# Shaping a nanobody against ubiquinol-cytochrome c reductase subunit 7

A phenylalanine juts from a helix of ubiquinol-cytochrome c reductase subunit 7, part of respiratory complex III, amid hydrophobic side chains bordered by a polar loop. A nanobody facing this site was mutated in rounds, each starting from the best design so far. Nothing was measured: every structure and outcome here is a computed prediction.

Target sequence: MSRLADFCQKVPGLRGFYNFLARVHLRGVEKELRKYGLRYDDLLNEQDPDVKQAIEMLPEHEKQLRAKRFIRAFDLSMKKTQLPEEIAQKEDIWNPYLRSRIQLIRRERHRNETYK

Starting nanobody: QLQLQESGPGLVKPSETLSLTCTVSGGSSSPYLYYDGWIRQPPGKGLEWIGHISSSGTTYYNPSLENRVTISVDTSKNQFSLKLSSVTAADTAVYYCARLEFIYFGGRMFDYRGQGTLVTVSS

Co-folded model of the target and the binder:
């Protein structure tokens, strides 16, 4: 969080305003992702060891679906087009399929390091 | 105005390795995260994703290509490449390089593609 965001969270009136602006931003991100049929977690930084491990932990079916989302996104890019609205609205953009696994990986590492 | 340009031989003999390079040129404002990839279109067929490499260097390949694919990056030359080994006539296609950039604070994505290059596999 930015230092401005931290300040807004501490001041009652500004807290509500900051939360509104954050929602507007996230709606914009969601709209862009829907155009290409991508999920937020598809775009996590794969060089992060925890992200890389989380991807490797995915069931093979989910790895294949993830790959198909990238194929579709590149296809739409090559055609300069977007997903039809009916299909775009069905995509589970915010599904934390990697973030949930990353959280587990990090908690397990912390526990193991605490009792060396 | 980021531009992508494919280069490489247009004719490859069966059993040899198809090798293409994509040169990325032009200014970009600071891509937060991007994926560089290769897509192909065999004659009379739809587009087929070959693989991609993330800005962090992680690669993913289409399983149907049976690990014949290698994608690599030369950051000093702003290039990324495709090698497809043991080619057959089925690998004849128009090959495209592409980049998908994500600008975090704008919530915007930018897609860029090359013009495509025909690679024919023939003796």
């Amino acid at each position: 969080m930015s230092r401005l965001a931290d300040f807004c969270q501490k001041v009652p009136g500004l807290r509500g305003f900051y939360n509104f602006l954050a929602r507007v931003h996230l709606r914009g991100v969601e709209k862009e992702l829907r155009k290409y049929g991508l999920r937020y977690d598809d775009l996590l930084n794969e060089q992060d060891p925890d992200v890389k491990q989380a991807i490797e932990m995915l069931p093979e079916h989910e790895k294949q679906l993830r790959a198909k989302r990238f194929i579709r996104a590149f296809d739409l890019s090559m055609k300069k087009t977007q997903l039809p609205e009916e299909i775009a609205q069905k995509e589970d953009i915010w599904n934390p399929y990697l973030r949930s696994r990353i959280q587990l990986i990090r908690r397990e590492r912390h526990r193991n390091e605490t009792y060396k | 105005q980021l531009q992508l340009q494919e280069s490489g031989p247009g004719l490859v003999k069966p059993s040899e390795t198809l090798s293409l390079t994509c040169t990325v040129s032009g200014g970009s404002s600071s891509p937060y995260l991007y994926y560089d990839g290769w897509i192909r279109q065999p004659p009379g067929k739809g587009l087929e994703w070959i693989g991609h490499i993330s800005s962090s260097g992680t690669t993913y390949y289409n399983p149907s290509l049976e690990n014949r694919v290698t994608i690599s990056v030369d950051t000093s030359k702003n290039q990324f490449s495709l090698k497809l080994s043991s080619v057959t006539a089925a690998d004849t296609a128009v090959y495209y390089c592409a980049r998908l950039e994500f600008i975090y604070f704008g919530g915007r994505m930018f897609d860029y593609r090359g013009q495509g290059t025909l690679v024919t596999v023939s003796s």

Numbering runs sequentially along each chain, not by an antibody scheme. At the start, that phenylalanine, target F74, was surrounded by binder Y35, W49, H52, A98 and L100. Binder L33 and F102 rested against target L43, while framework residues I39 and R113 met target M78.

## Round 1: Y104->W

Y104->W appeared to have no effect on predicted binding. In CDR3, the tyrosine had only grazed target Y40, whereas the larger tryptophan lay against both Y40 and L43. The added contact brought no evident benefit, and the mutation was not kept.

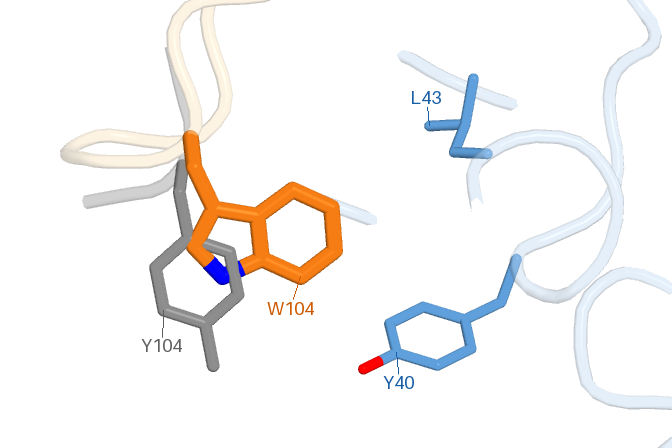
Y104->W beside target Y40 and L43, with the old side chain in gray, the new one in orange and target residues in blue. These views use one predicted model apiece and draw its polar contacts as dashes; only those that persist from model to model count as bonds in the text.

## Round 2: S54->Y + R108->T

S54->Y + R108->T sent predicted affinity down. S54 in CDR2 had lightly touched target E46, as R108 in CDR3 had target E32. The variant could not be placed reliably, so its contacts offered no explanation.

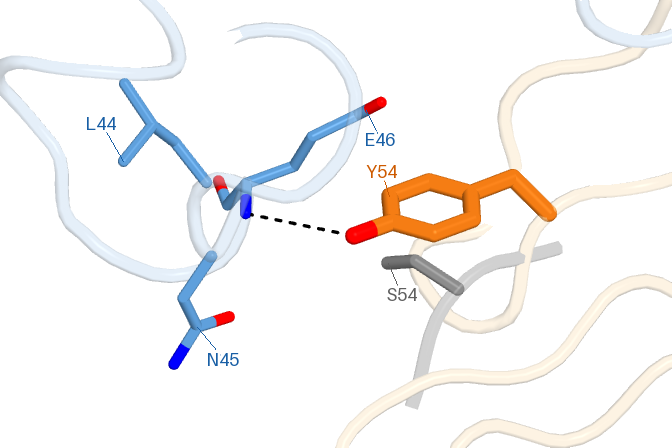
S54->Y near target L44, N45 and E46.

## Round 3: Y60->T + Y104->F

The Y60->T + Y104->F variant's modelled affinity probably sank below that of the best design so far. Y60 in CDR2 had skimmed target R66, and binder Y104 had skimmed target Y40. One mutation removed a ring and the other a hydroxyl, but no dependable pose emerged to show which mattered.

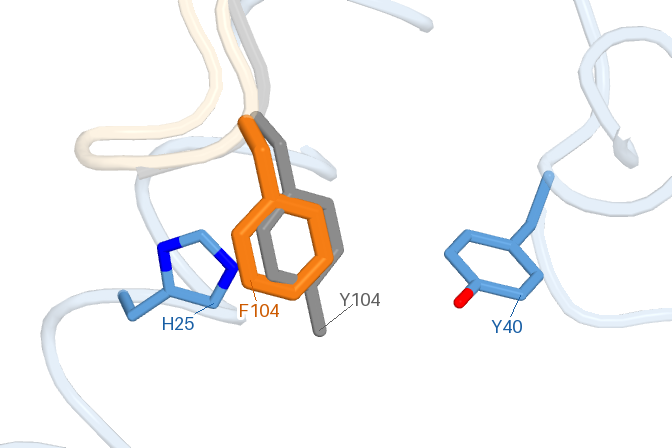
Y104->F near target H25 and Y40.

## Round 4: Y60->R

For predicted binding, Y60->R was detrimental, and the pose was again uncertain. Both replacements of binder Y60 removed an aromatic ring beside target R66, suggesting that the ring was useful there. Arginine may also have added repulsion between positive charges.

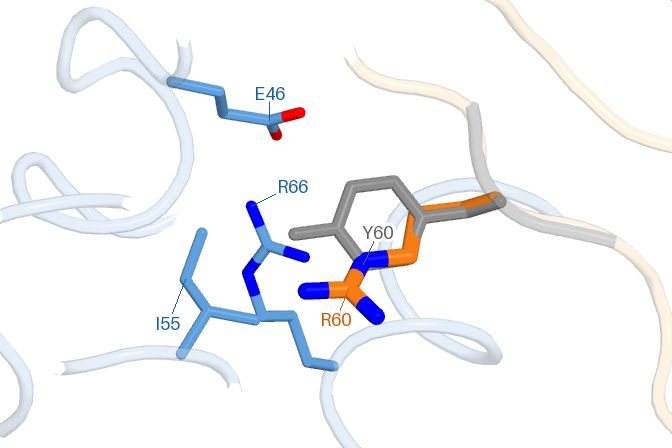
Y60->R laid onto the earlier design's pose, with target E46, I55 and R66.

## Round 5: G107->E

G107->E appeared to leave computed binding unchanged. The CDR3 glycine had brushed target V29 and E32. Glutamate reached target H25, but binder M109 lost its contact with target L38, possibly an even trade. Glycine stayed.

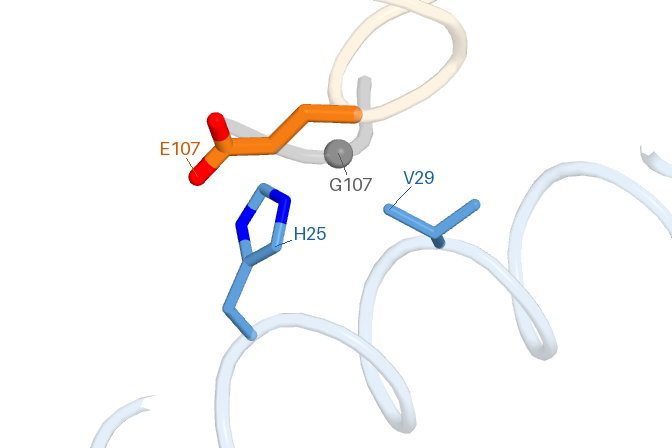
G107->E with target H25 and V29.

## Round 6: R108->Q

With R108->Q, predicted affinity came out flat. Both side chains made only glancing contact with target E32, so the positive charge seemed to contribute little. Binder Y60 gained contact with target F70, but the starting design remained the best so far.

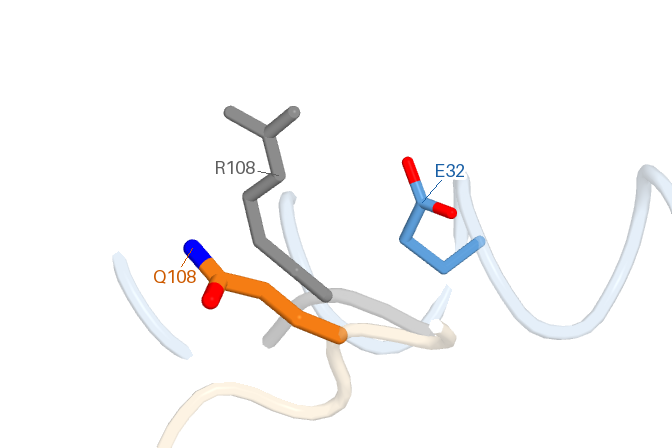
R108->Q beside target E32.

## Round 7: L100->A

The L100->A variant's predicted affinity probably fell below that of the best design so far. This CDR3 leucine had pressed against target F74, and with alanine the nanobody had no reliable placement. Trimming the side chain to a methyl group plausibly removed hydrophobic cover from the target's ring.

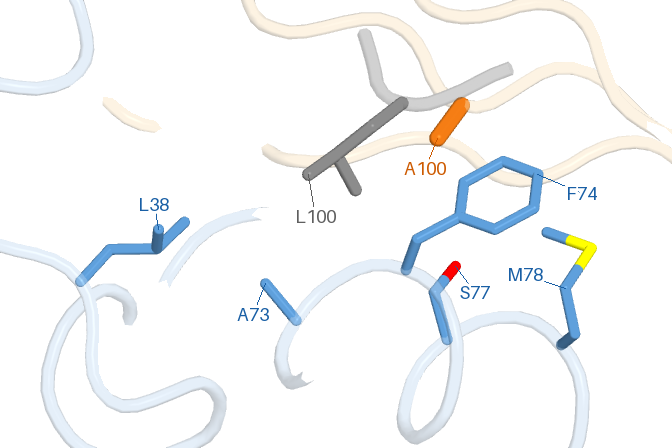
L100->A among target L38, A73, F74, S77 and M78.

## Round 8: D111->P

For modelled binding, D111->P was beneficial. Near the end of CDR3, aspartate had touched and hydrogen-bonded to target S77. Proline gave up the bond but nestled against both S77 and M78, where its nonpolar ring may have suited the methionine in this pose. The mutation was carried forward.

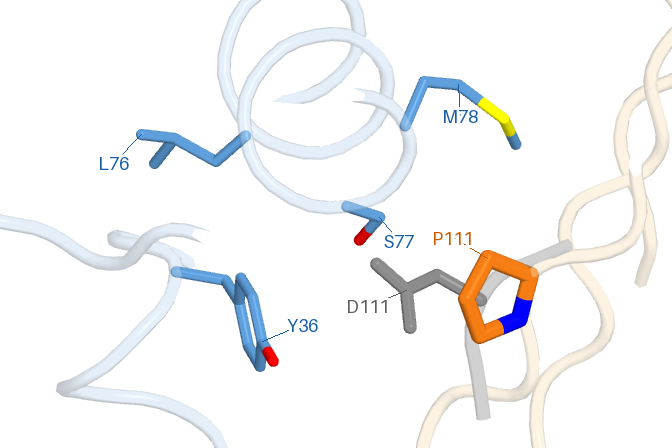
D111->P with target Y36, L76, S77 and M78.

## Round 9: G37->W + F105->L

G37->W + F105->L appeared to improve predicted binding. G37 in CDR1 had scarcely reached target F74, whereas tryptophan spread across the hydrophobic helix face formed by F70, I71 and F74. In CDR3, F105 had made a backbone hydrogen bond to target H25, while leucine settled against target Y40 and L43.

The pose shifted. Binder Y35 and S54 gained hydrogen bonds to target E46, and binder I39 met target F74 as Y35 and W49 left it. This round could not separate the two mutations, and both were kept.

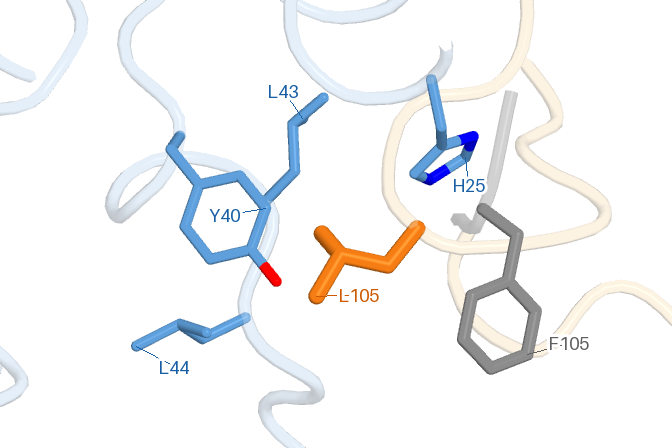
F105->L with target H25, Y40, L43 and L44.

## Round 10: S54->K + P111->N

S54->K + P111->N drove predicted affinity sharply down. At binder position 54, lysine replaced serine's hydrogen bond to target E46 with a salt bridge, but also came close to the positive target R66. At 111, asparagine traded proline's packing against target S77 for a hydrogen bond. Repulsion may have outweighed the salt bridge, though either mutation could have been responsible.

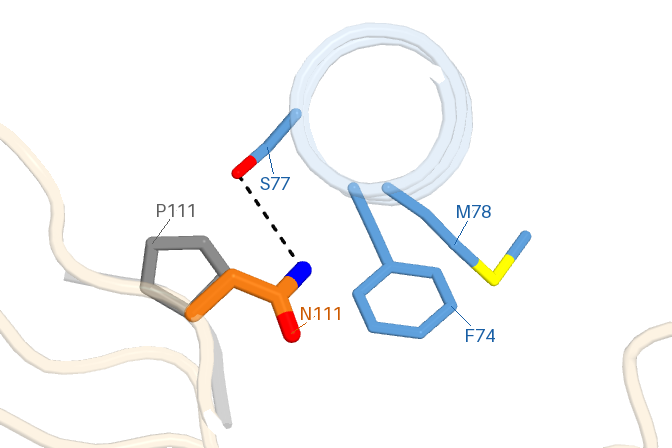
P111->N beside target F74, S77 and M78.

## Round 11: G106->I

The G106->I variant's computed affinity probably dropped below that of the best design so far. The CDR3 glycine had grazed target V29 and E32, and isoleucine merely grazed H25. Binder R108 gained a salt bridge with target E32, but binder Y32 lost its contacts with target L43 and N45, and binder S56 its backbone bond to target K52. A stiffer, bulkier loop may have disturbed these distant contacts.

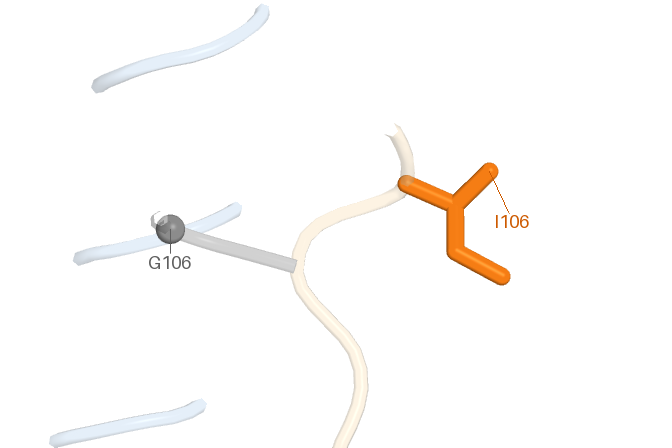
G106->I, with the old binder laid onto the new pose and no target residue close enough to draw.

## Round 12: Y35->D + S54->N

For predicted binding, Y35->D + S54->N was severely detrimental. Both original residues had hydrogen-bonded to target E46, and Y35 in CDR1 had also leaned on target F70. No trustworthy pose resulted. Swapping a ring for a negative charge near a glutamate was a plausible cause, though it was not tested alone.

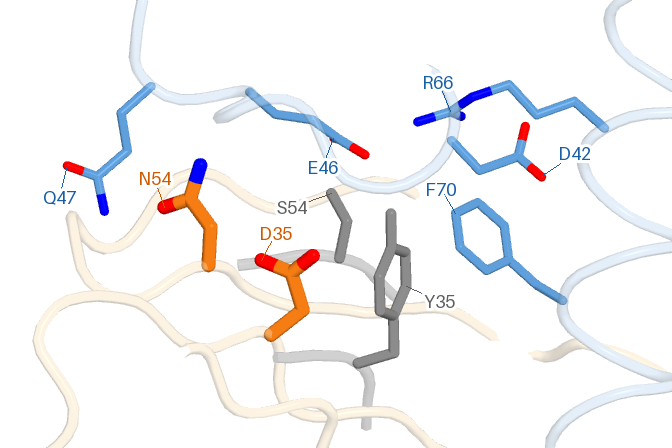
Y35->D + S54->N with target D42, E46, Q47, R66 and F70.

## Round 13: S54->K + F102->M

S54->K + F102->M appeared to impair modelled binding greatly. Binder S54 had bonded to target E46, and F102 in CDR3 had covered target L38 and L43. The variant's placement was uncertain. A second large loss involving K54 cast suspicion on the lysine, but replacing a flat ring with flexible methionine could also have hurt.

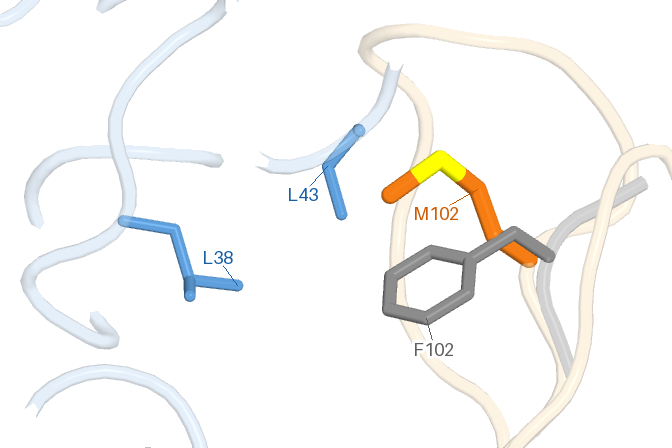
F102->M laid onto the earlier design's pose, with target L38 and L43.

## Round 14: S55->Q + P111->D

S55->Q + P111->D moved predicted affinity up. S55 in CDR2 had made a backbone hydrogen bond to target Q47, while the longer glutamine both bonded to Q47 and lay against it. Binder P111 had by now packed only against target S77. The restored aspartate hydrogen-bonded to S77 and touched F74 and M78 too.

Framework W49 also gained contact with target F74, D75 and M78, while binder I39 left F74. Since proline had earlier beaten aspartate, either glutamine supplied the gain or the shifted pose had changed what position 111 preferred. Both mutations were carried forward.

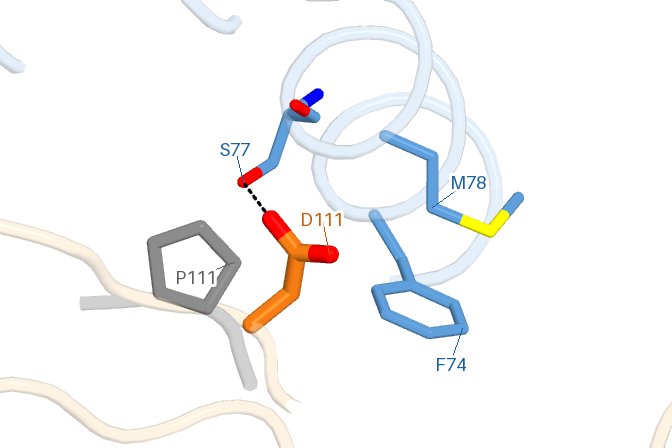
P111->D beside target F74, S77 and M78.

## Round 15: Y35->I + D111->W

The Y35->I + D111->W variant's predicted affinity probably sank far below that of the best design so far. Isoleucine still touched target F70 but had no hydroxyl for E46. Tryptophan still touched target F74 and S77 but lost the S77 hydrogen bond and the M78 contact. The pose shifted, and binder W49 lost its newly gained contacts. Extra hydrophobicity apparently could not replace well-placed polar groups.

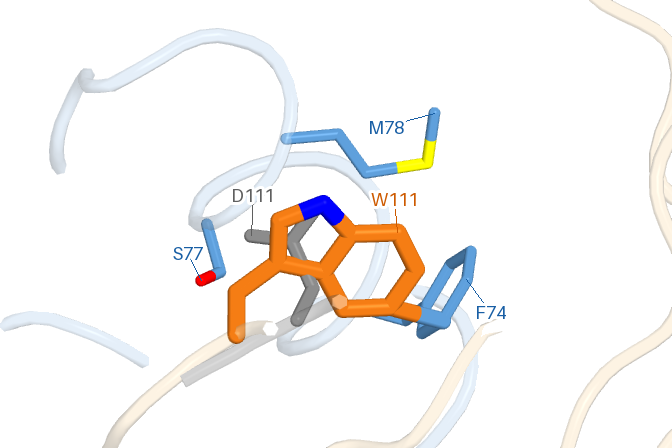
D111->W beside target F74, S77 and M78.

## Round 16: W37->G

For computed binding, W37->G was strongly detrimental. Tryptophan had spanned target F70, I71 and F74, whereas glycine hardly reached F74. Binder H52 picked up contacts with target F70 and F74, but binder W49 lost target D75 and M78. This lone reversion isolated the value of W37, whose large ring probably filled space against the helix.

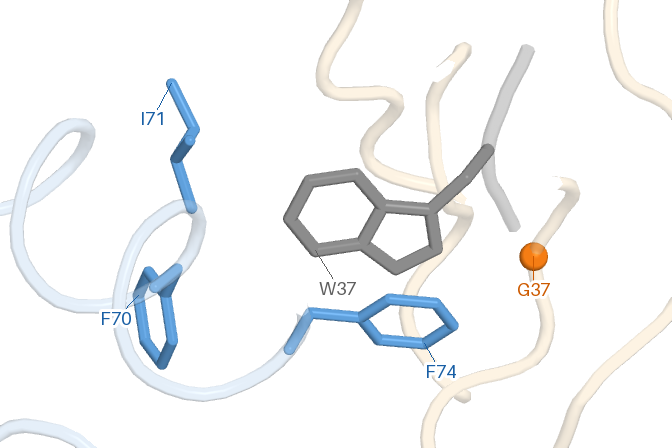
W37->G facing target F70, I71 and F74.

## Round 17: H52->Q + L105->I

H52->Q + L105->I appeared to weaken predicted binding severely. H52 in CDR2 had brushed target A67, F70 and I71, while glutamine brushed only F70. At binder position 105, isoleucine, which branches nearer the backbone than leucine, kept target Y40 but lost L43. Binder W49 also lost target F74, D75 and M78. The fit seemed sensitive to shape, though neither mutation could be singled out.

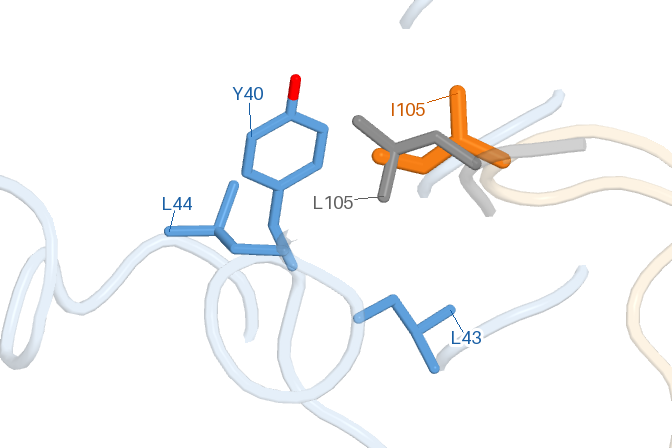
L105->I with target Y40, L43 and L44.

## The best design: G37->W + S55->Q + F105->L

The design from round 14 was the best overall and was predicted to bind far better than the start, with a confidently modelled interface. Binder position 111 ended as the original aspartate.

Final nanobody: QLQLQESGPGLVKPSETLSLTCTVSGGSSSPYLYYDWWIRQPPGKGLEWIGHISQSGTTYYNPSLENRVTISVDTSKNQFSLKLSSVTAADTAVYYCARLEFIYLGGRMFDYRGQGTLVTVSS

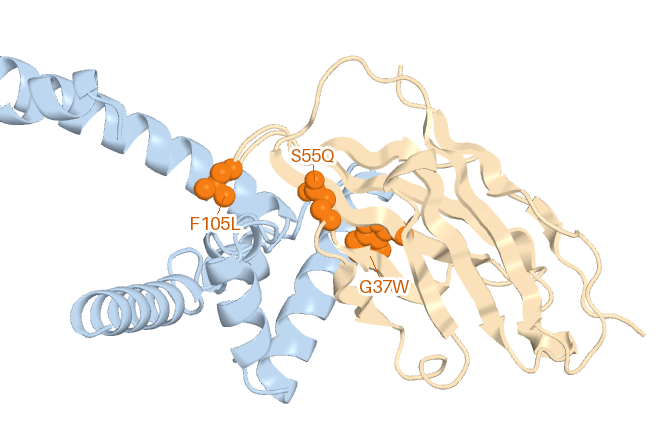
The whole final complex, with the target in pale blue, the binder in pale orange and the side chains that differ from the start as orange spheres.

## What this target wants

The predictions favored hydrophobic cover for target F70, I71, F74 and M78. The clearest evidence was for tryptophan at binder position 37 and leucine at 100, with framework W49 alongside. Binder L33, F102 and L105 covered a second patch around target L43.

At the polar edge, the favored design used neutral hydrogen-bonding side chains: binder Y35, S54 and S56 for target E46, Q55 for target Q47, and Y60 for target R66. Binder position 111 did best with a compact aspartate or proline beside target S77.

In the binder, the predictions argued against shrinking W37 or L100, replacing G106 with a bulky residue, or putting positive charge near target R66. On the weaker evidence of paired mutations, they also discouraged replacing Y35 or enlarging S54.